User: The target is an EAL domain-containing protein from Yersinia, and the binder is a minibinder.

Target sequence: MDSRLNIAVDCAFICEPVYQHNGKLLAVELLSRFTTTSFKSPIYTERFLHQLNAQTKAKLLHAQLCEVKNQQKWFIEHQIILSINIDFDMTNAVLNDDDVISLLDSMPFIRLEIMESFPNLGDGAENALLSKLAKRYSLWLDDFGSGNAHLAAASSGFFECVKIDKHFYWQWAGSVTFDNLVTRLREYCQNVVVEGVETHLQYCQLADIGVDAMQGYLFSSCPLEEVSHLPMQYGHFNIR

Starting binder: SITLEAALEVDPDGKIRIILTVRNASNIRRLIRFLARLFEDDDDLRRFMREVFRRYGNEEQVREWEEELEEVIREKRRR

Co-folded model of the target and the binder:
């Protein structure tokens, strides 16, 4: 056997909706799905992305942006945000790649979603890379979930939105600690989103404590090319 | 000594595809272990690896590689 083995992995983009506490569609998160012809289920996205180098991740980002551009009229007309995940390896592309920058500049509804694992988040407002990103782009902080060490990132002033991780939500839901965290986060950003919402009761309880929006299996996802089919309103909340 | 390269391609029909090139795949056991990190579900790992084996191996190699695959899965379950 030649020492080379080539494996073809198909890539598709899906949208997971984020609904406000009043039921209106706020945003979608753009996610990648990786499959092969021999699998019934998708490959684990995080583990697959870990195998990619920065150059390949930048090309994936460019492909994502091109596909989003094909849907841009819907996002603009309905004022729906699209969040797109950026890790450290992609930061050079969003700051220095003219094609990526031009695409992002043409689509003001896009937000860059920064994972809590992004390096040096504990530096807070002193994080030079995040400062550069925040000067150019609107940022969302993802996977907020453990310890006050991450409050330095949330309180930096760099993030429009903070998304609370589903495992943290599931562990602390109904506690004074969780309710106080939501209150504190709302002092630092425009929107607090909770992930991992699976039931209508959870949705209602989060709305009652002041959470701005929710994401999770309660709400059906769709392929990016079908994003215009997403319900603009959840739960028949017809707020005038 | 196994290395992974990835290249993104857009097929003529518009499909987005990532081509993983695994170099130094002569040690099939290392290859199986490397790819096992991508697939947590053992049945999905079997289906993926069997397609790879059939594409690149003759009948004797496929039998040999399937035995290696099942040994790796048994070791994975013991952990």
């Amino acid at each position: 056997m030649d020492s080379r083995l080539n494996i073809a992995v198909d890539c598709a983009f899906i949208c997971e909706p984020v609904y406000q506490h009043n039921g209106k569609l706020l945003a979608v998160e753009l996610l990648s799905r990786f499959t092969t012809t021999s699998f019934k289920s998708p490959i684990y996205t995080e583990r697959f992305l870990h195998q990619l180098n920065a150059q390949t991740k930048a090309k994936l980002l460019h492909a994502q942006l091109c596909e989003v551009k094909n849907q841009q009229k819907w996002f603009i007309e309905h004022q729906i945000i699209l969040s797109i995940n950026i890790d450290f390896d992609m930061t050079n592309a969003v700051l220095n790649d003219d094609d990526v920058i031009s695409l992002l500049d043409s689509m003001p509804f896009i937000r860059l979603e920064i994972m809590e694992s992004f390096p040096n988040l504990g530096d807070g407002a002193e994080n030079a890379l995040l400062s550069k990103l925040a000067k150019r782009y609107s940022l969302w902080l993802d996977d907020f979930g453990s310890g006050n060490a991450h409050l330095a990132a949330a309180s930096s002033g760099f993030f429009e939105c903070v998304k609370i991780d589903k495992h943290f939500y599931w562990q602390w839901a109904g506690s004074v600690t969780f309710d106080n965290l939501v209150t504190r986060l709302r002092e630092y950003c425009q929107n607090v989103v909770v992930e991992g919402v699976e039931t209508h009761l959870q949705y209602c309880q989060l709305a009652d404590i002041g959470v701005d929006a929710m994401q999770g299996y309660l709400f059906s996802s769709c392929p990016l090319e079908e994003v215009s089919h997403l319900p603009m309103q959840y739960g028949h909340f017809n707020i005038r | 000594s196994i290395t992974l390269e990835a290249a993104l391609e857009v097929d003529p029909d518009g499909k987005i595809r990532i081509i993983l090139t695994v170099r130094n795949a002569s040690n099939i056991r290392r290859l199986i272990r490397f790819l096992a990190r991508l697939f947590e579900d053992d049945d999905d790992l079997r289906r993926f690896m069997r397609e790879v084996f059939r594409r690149y191996g003759n009948e004797e190699q496929v039998r040999e590689w399937e035995e290696e695959l099942e040994e790796v899965i048994r070791e994975k379950r013991r952990r």

All structures here are computed, and every verdict on binding comes from assessing a modelled interface, with nothing measured.

What does F39M do to the binder?

Model: It is expected to enhance affinity. In the loop after the binder's first helix, F39 lies against the target's F39 and I43, while methionine keeps only the F39 contact. Nearby, the binder's second helix gains contacts, D44 with target K40 and F48 with target S38, although binder R47 also approaches the like charge of K40. A slimmer, flexible side chain may let that helix settle closer. This mutant becomes the parent.

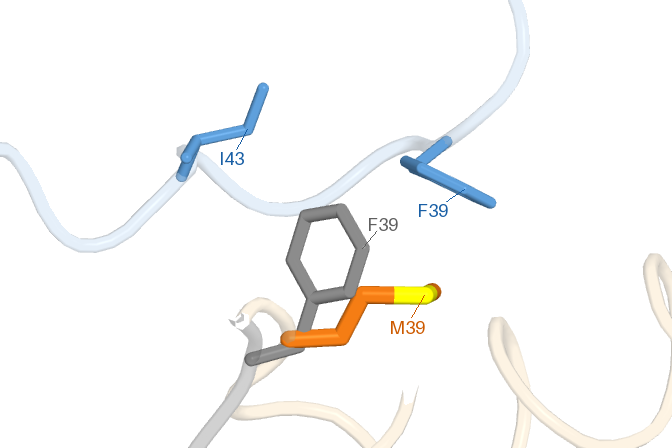
F39M beside target F39 and I43, with the old side chain in gray, the new one in orange and target residues in blue. In every panel, a dashed line is a polar contact in that particular model; only those that persist from model to model count as bonds in the text.

User: What about E40P, next door?

Model: That is a predicted gain, and it is carried forward. The glutamate rests against target Y44 alone, whereas proline reaches P42, I43 and Y44. Its nonpolar ring plausibly suits this hydrophobic patch better than a charge does, and may stiffen the binder's loop. The gain comes despite a lost hydrogen bond between binder D44 and target S41.

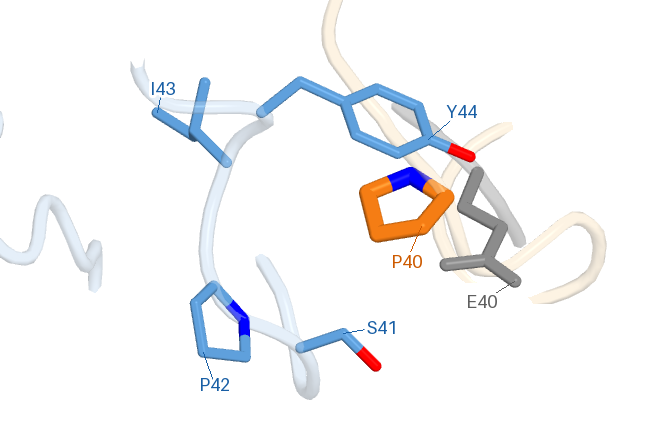
E40P with target S41, P42, I43 and Y44.

User: And L38M, at the end of the first helix?

Model: Predicted binding is weaker, so leucine stays. L38 sits against target I43, R47 and F48 and forms a backbone hydrogen bond with Y44. Methionine keeps all of these except the I43 contact. Farther away, binder R23 leaves target R4, and binder A25 loses its backbone bond to target S3. The branched, less flexible leucine may seat this helix better.

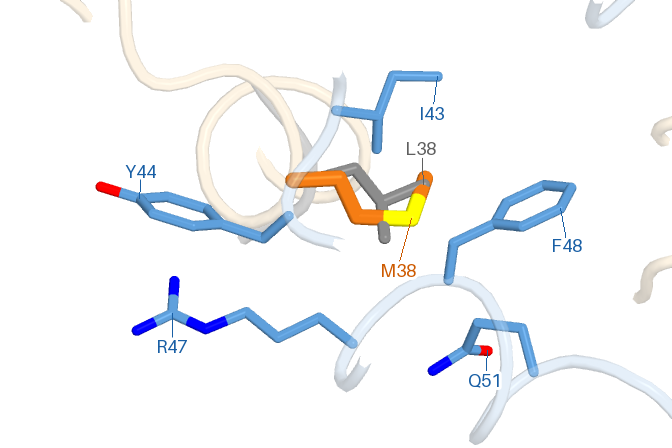
L38M among target I43, Y44, R47, F48 and Q51.

User: How does D44N fare?

Model: It scores above the parent and is kept. In the binder's second helix, D44 touches target F39 and K40 and hydrogen-bonds to the backbone of K40 and S41. Asparagine concentrates on S41, bonding to it and lying against it. Binder R47 gains a contact with target F39, while binder L20, R23 and M39 each lose a contact. An uncharged amide, which can donate as well as accept hydrogen bonds, may suit this target loop better.

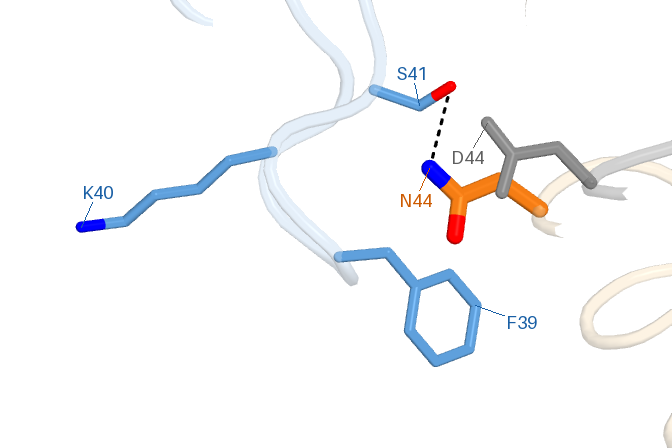
D44N next to target F39, K40 and S41.

User: What happens with I18W/T21Y, in the second strand?

Model: The predicted loss is large, and the pair is dropped. Binder I18 touches target F48. Tryptophan keeps the backbone bond to V9 but lies against T56 and L60 instead. Tyrosine at 21 touches target N6, giving up threonine's hydrogen bond to it and the contact with R4. The binder also loses the backbone bond from A6 to target T56, along with the contacts of L8 with target L60 and I16 with target C11. Crowding by tryptophan could explain this, but the effects of the two mutations cannot be separated.

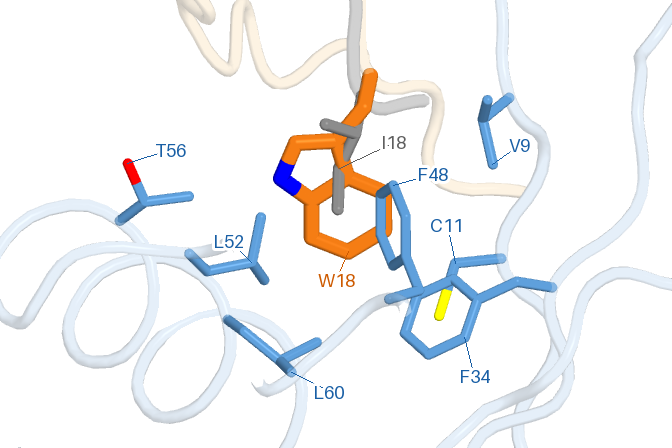
I18W with target V9, C11, F34, F48, L52, T56 and L60.

User: What about E5D/A6T, in the first strand?

Model: Together they are predicted to be helpful, and both enter the parent. Neither glutamate nor aspartate at 5 makes a lasting contact with the target. A6 offers only a backbone hydrogen bond to target T56. Threonine retains it, adds another hydrogen bond to T56, and nestles against L52 and T56. Having both a hydroxyl and a methyl suits this partly polar spot, so A6T is the likelier cause, though it is not tested alone.

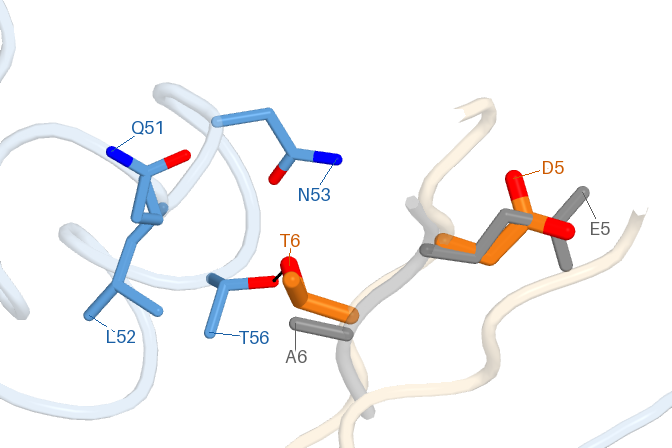
E5D/A6T, with target Q51, L52, N53 and T56.

User: Does S26G change anything?

Model: Predicted affinity is about the same, and the parent stands. This binder loop position only grazes target S3, whether serine or glycine, so the hydroxyl seems to contribute little.

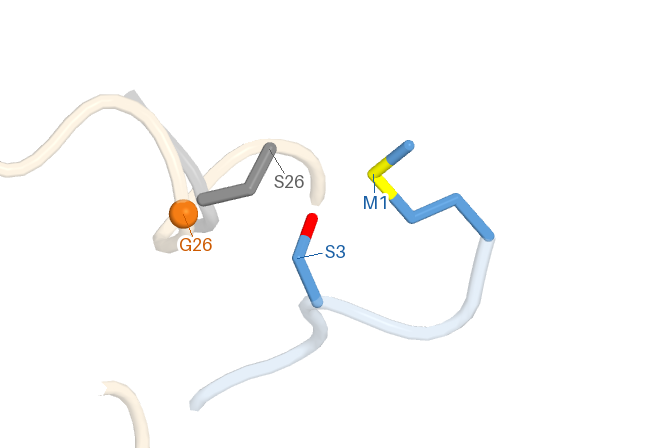
S26G near target M1 and S3.

User: And I16T, in the second strand?

Model: It is predicted to be harmless, but with no gain it is not adopted. Both residues form a backbone bond with target C11 and touch C11 and F13. The smaller threonine no longer reaches A63, while binder I18 picks up a contact with C11. Both side chains are beta-branched, a shape that suits strands, which may explain the tolerance.

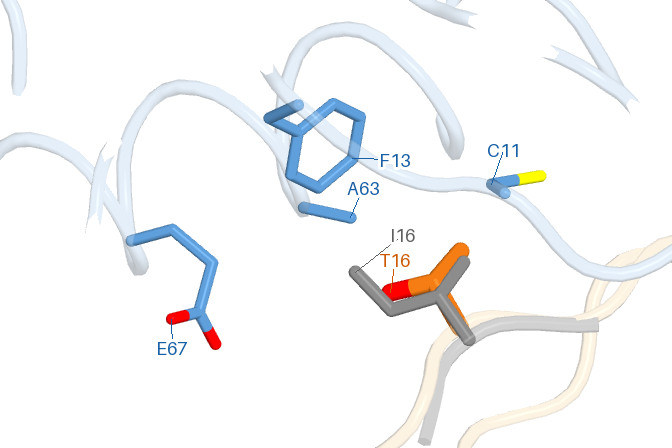
I16T with target C11, F13, A63 and E67.

User: How about K15S/E51N?

Model: This mutant scores level with the parent and is set aside. In the binder's second strand, K15 only brushes target D10, and serine has no persistent contact. In the second helix, E51 leans on target F39, which asparagine scarcely reaches. Binder R17 also loses its contact with target A8. These contacts appear dispensable, at least when changed together.

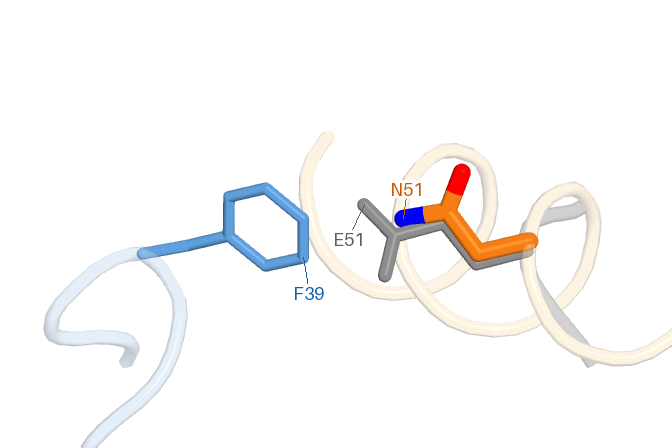
E51N beside target F39.

User: What does A25P do, in the loop after the second strand?

Model: No real change in affinity is expected, so alanine remains. A25 touches target L5 and makes a backbone hydrogen bond with S3. Proline, which has no backbone NH, loses that bond but touches both R4 and L5. Binder Y56 now bonds to the S3 backbone and binder T21 meets target R4, which may make up the difference.

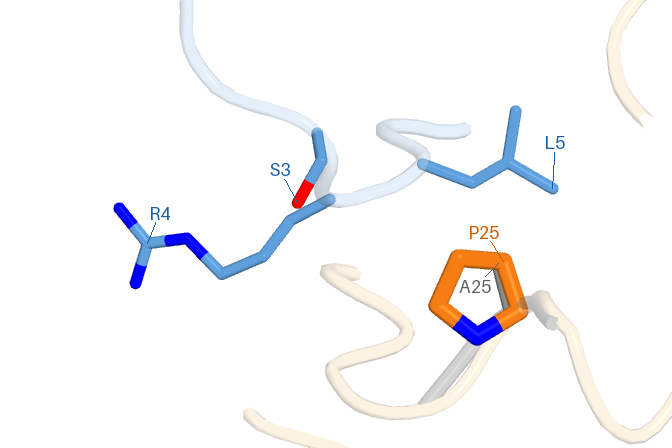
A25P with target S3, R4 and L5.

User: What about I18V?

Model: It is predicted to be neutral and is not kept. Valine preserves the backbone bond with target V9 and the contact with F48, losing only L52. A slightly smaller branched side chain seems to be enough here, which fits the idea that excess bulk hurts the tryptophan mutant without proving it.

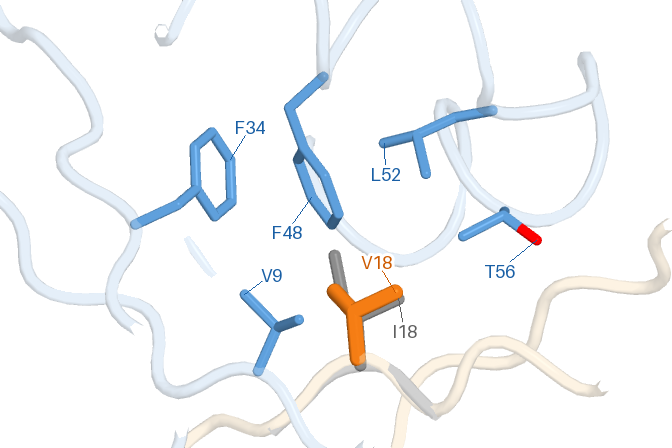
I18V with target V9, F34, F48, L52 and T56.

User: And R23E/L38M?

Model: The combination is expected to reduce affinity, leaving the parent unchanged. Binder loop residue R23 hardly meets target S3 and R4, whereas glutamate forms a salt bridge with R4. Methionine at 38 keeps the backbone bond with target Y44 and trades R47 for F39, I43 and F48. Several strand and helix contacts shift, and binder A25 again loses its bond to target S3.

Since L38M also scores below its parent alone, it is the likelier culprit, and the salt bridge does not rescue it. The contacts leave the reason unclear, because methionine reaches I43 this time and A25P loses the S3 bond at no predicted cost.

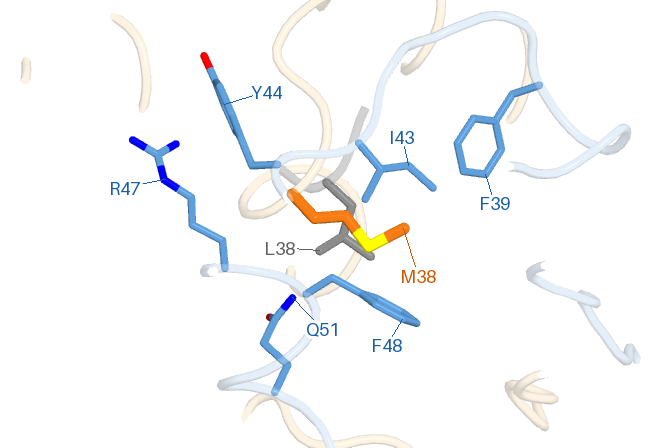
L38M among target F39, I43, Y44, R47, F48 and Q51.

User: How does V22I compare?

Model: Predicted binding holds steady, and valine is retained. At the end of the binder's second strand, either residue makes a backbone hydrogen bond with target L5. The extra carbon finds no new contact.

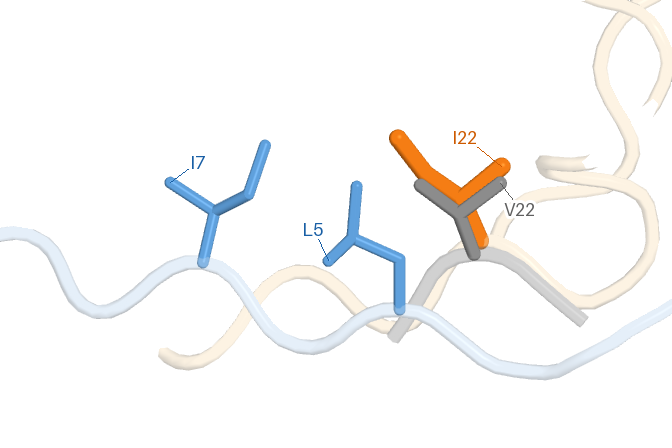
V22I near target L5 and I7.

User: What about S26N?

Model: There is neither a predicted gain nor a loss, so serine stays. Asparagine only skims target S3, as serine and glycine do, suggesting that this binder position lies at the fringe of the interface.

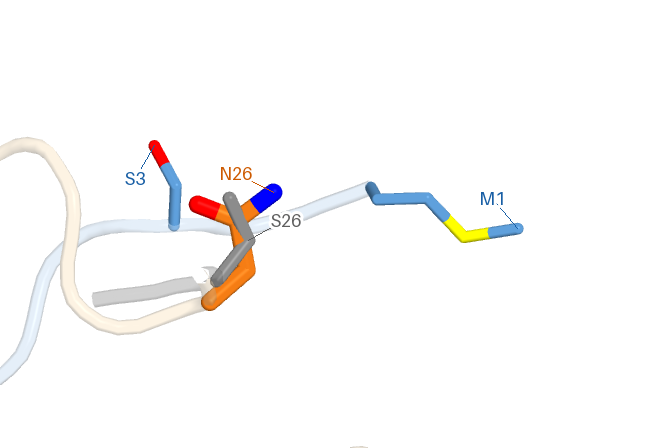
S26N near target M1 and S3.

User: And I19F, in the second strand?

Model: It scores about the same as the parent and is not taken up. Binder I19 lies across target N6 and A8, while phenylalanine touches only A8. This face of the strand appears to have room for a ring without rewarding it.

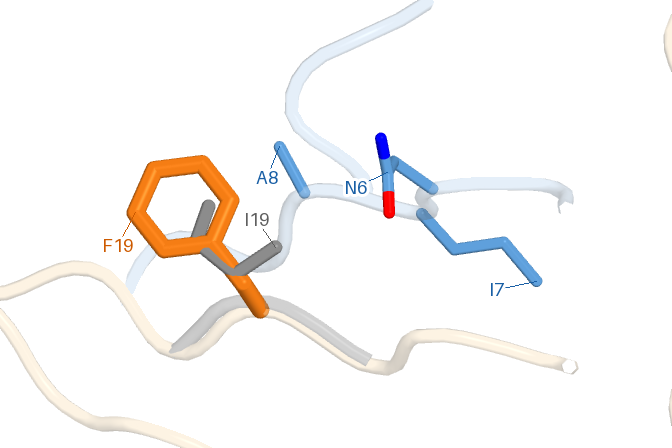
I19F with target N6, I7 and A8.

User: Which design is best overall?

Model: The one carrying E5D/A6T/F39M/E40P/D44N. It scores far above the starting binder, and its interface is predicted with confidence.

Final binder: SITLDTALEVDPDGKIRIILTVRNASNIRRLIRFLARLMPDDDNLRRFMREVFRRYGNEEQVREWEEELEEVIREKRRR

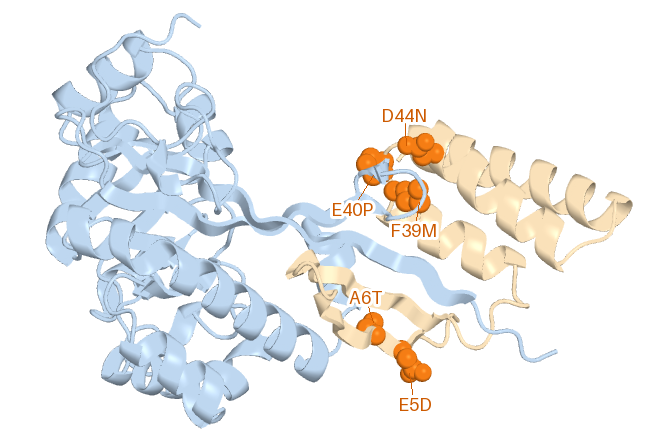
The whole final complex, with the target in pale blue, the binder in pale orange and the side chains that differ from the start as orange spheres.

User: What does this target want from a binder?

Model: The predictions favor a strand paired with the target's own, with binder positions 16, 18, 20 and 22 making backbone bonds to target C11, V9, I7 and L5. Modest branched side chains fit there, including isoleucine or valine at 18 against target F48. Binder T21 adds a hydrogen bond to target N6, and R17 a salt bridge with D10.

On one flank, the predictions favor threonine at 6 against target L52 and T56, with binder L8 lying on K59 and L60. On the other, around the target's stretch from F39 to F48, they favor leucine at 38, methionine over phenylalanine at 39, proline at 40 against the hydrophobic patch, and asparagine at 44 bonding to S41.

They argue against methionine at 38, even with an added salt bridge to target R4, and against large aromatics at 18 and 21 together. The substitutions tried at binder positions 15, 16, 19, 22, 25, 26 and 51 leave predicted affinity about where it was.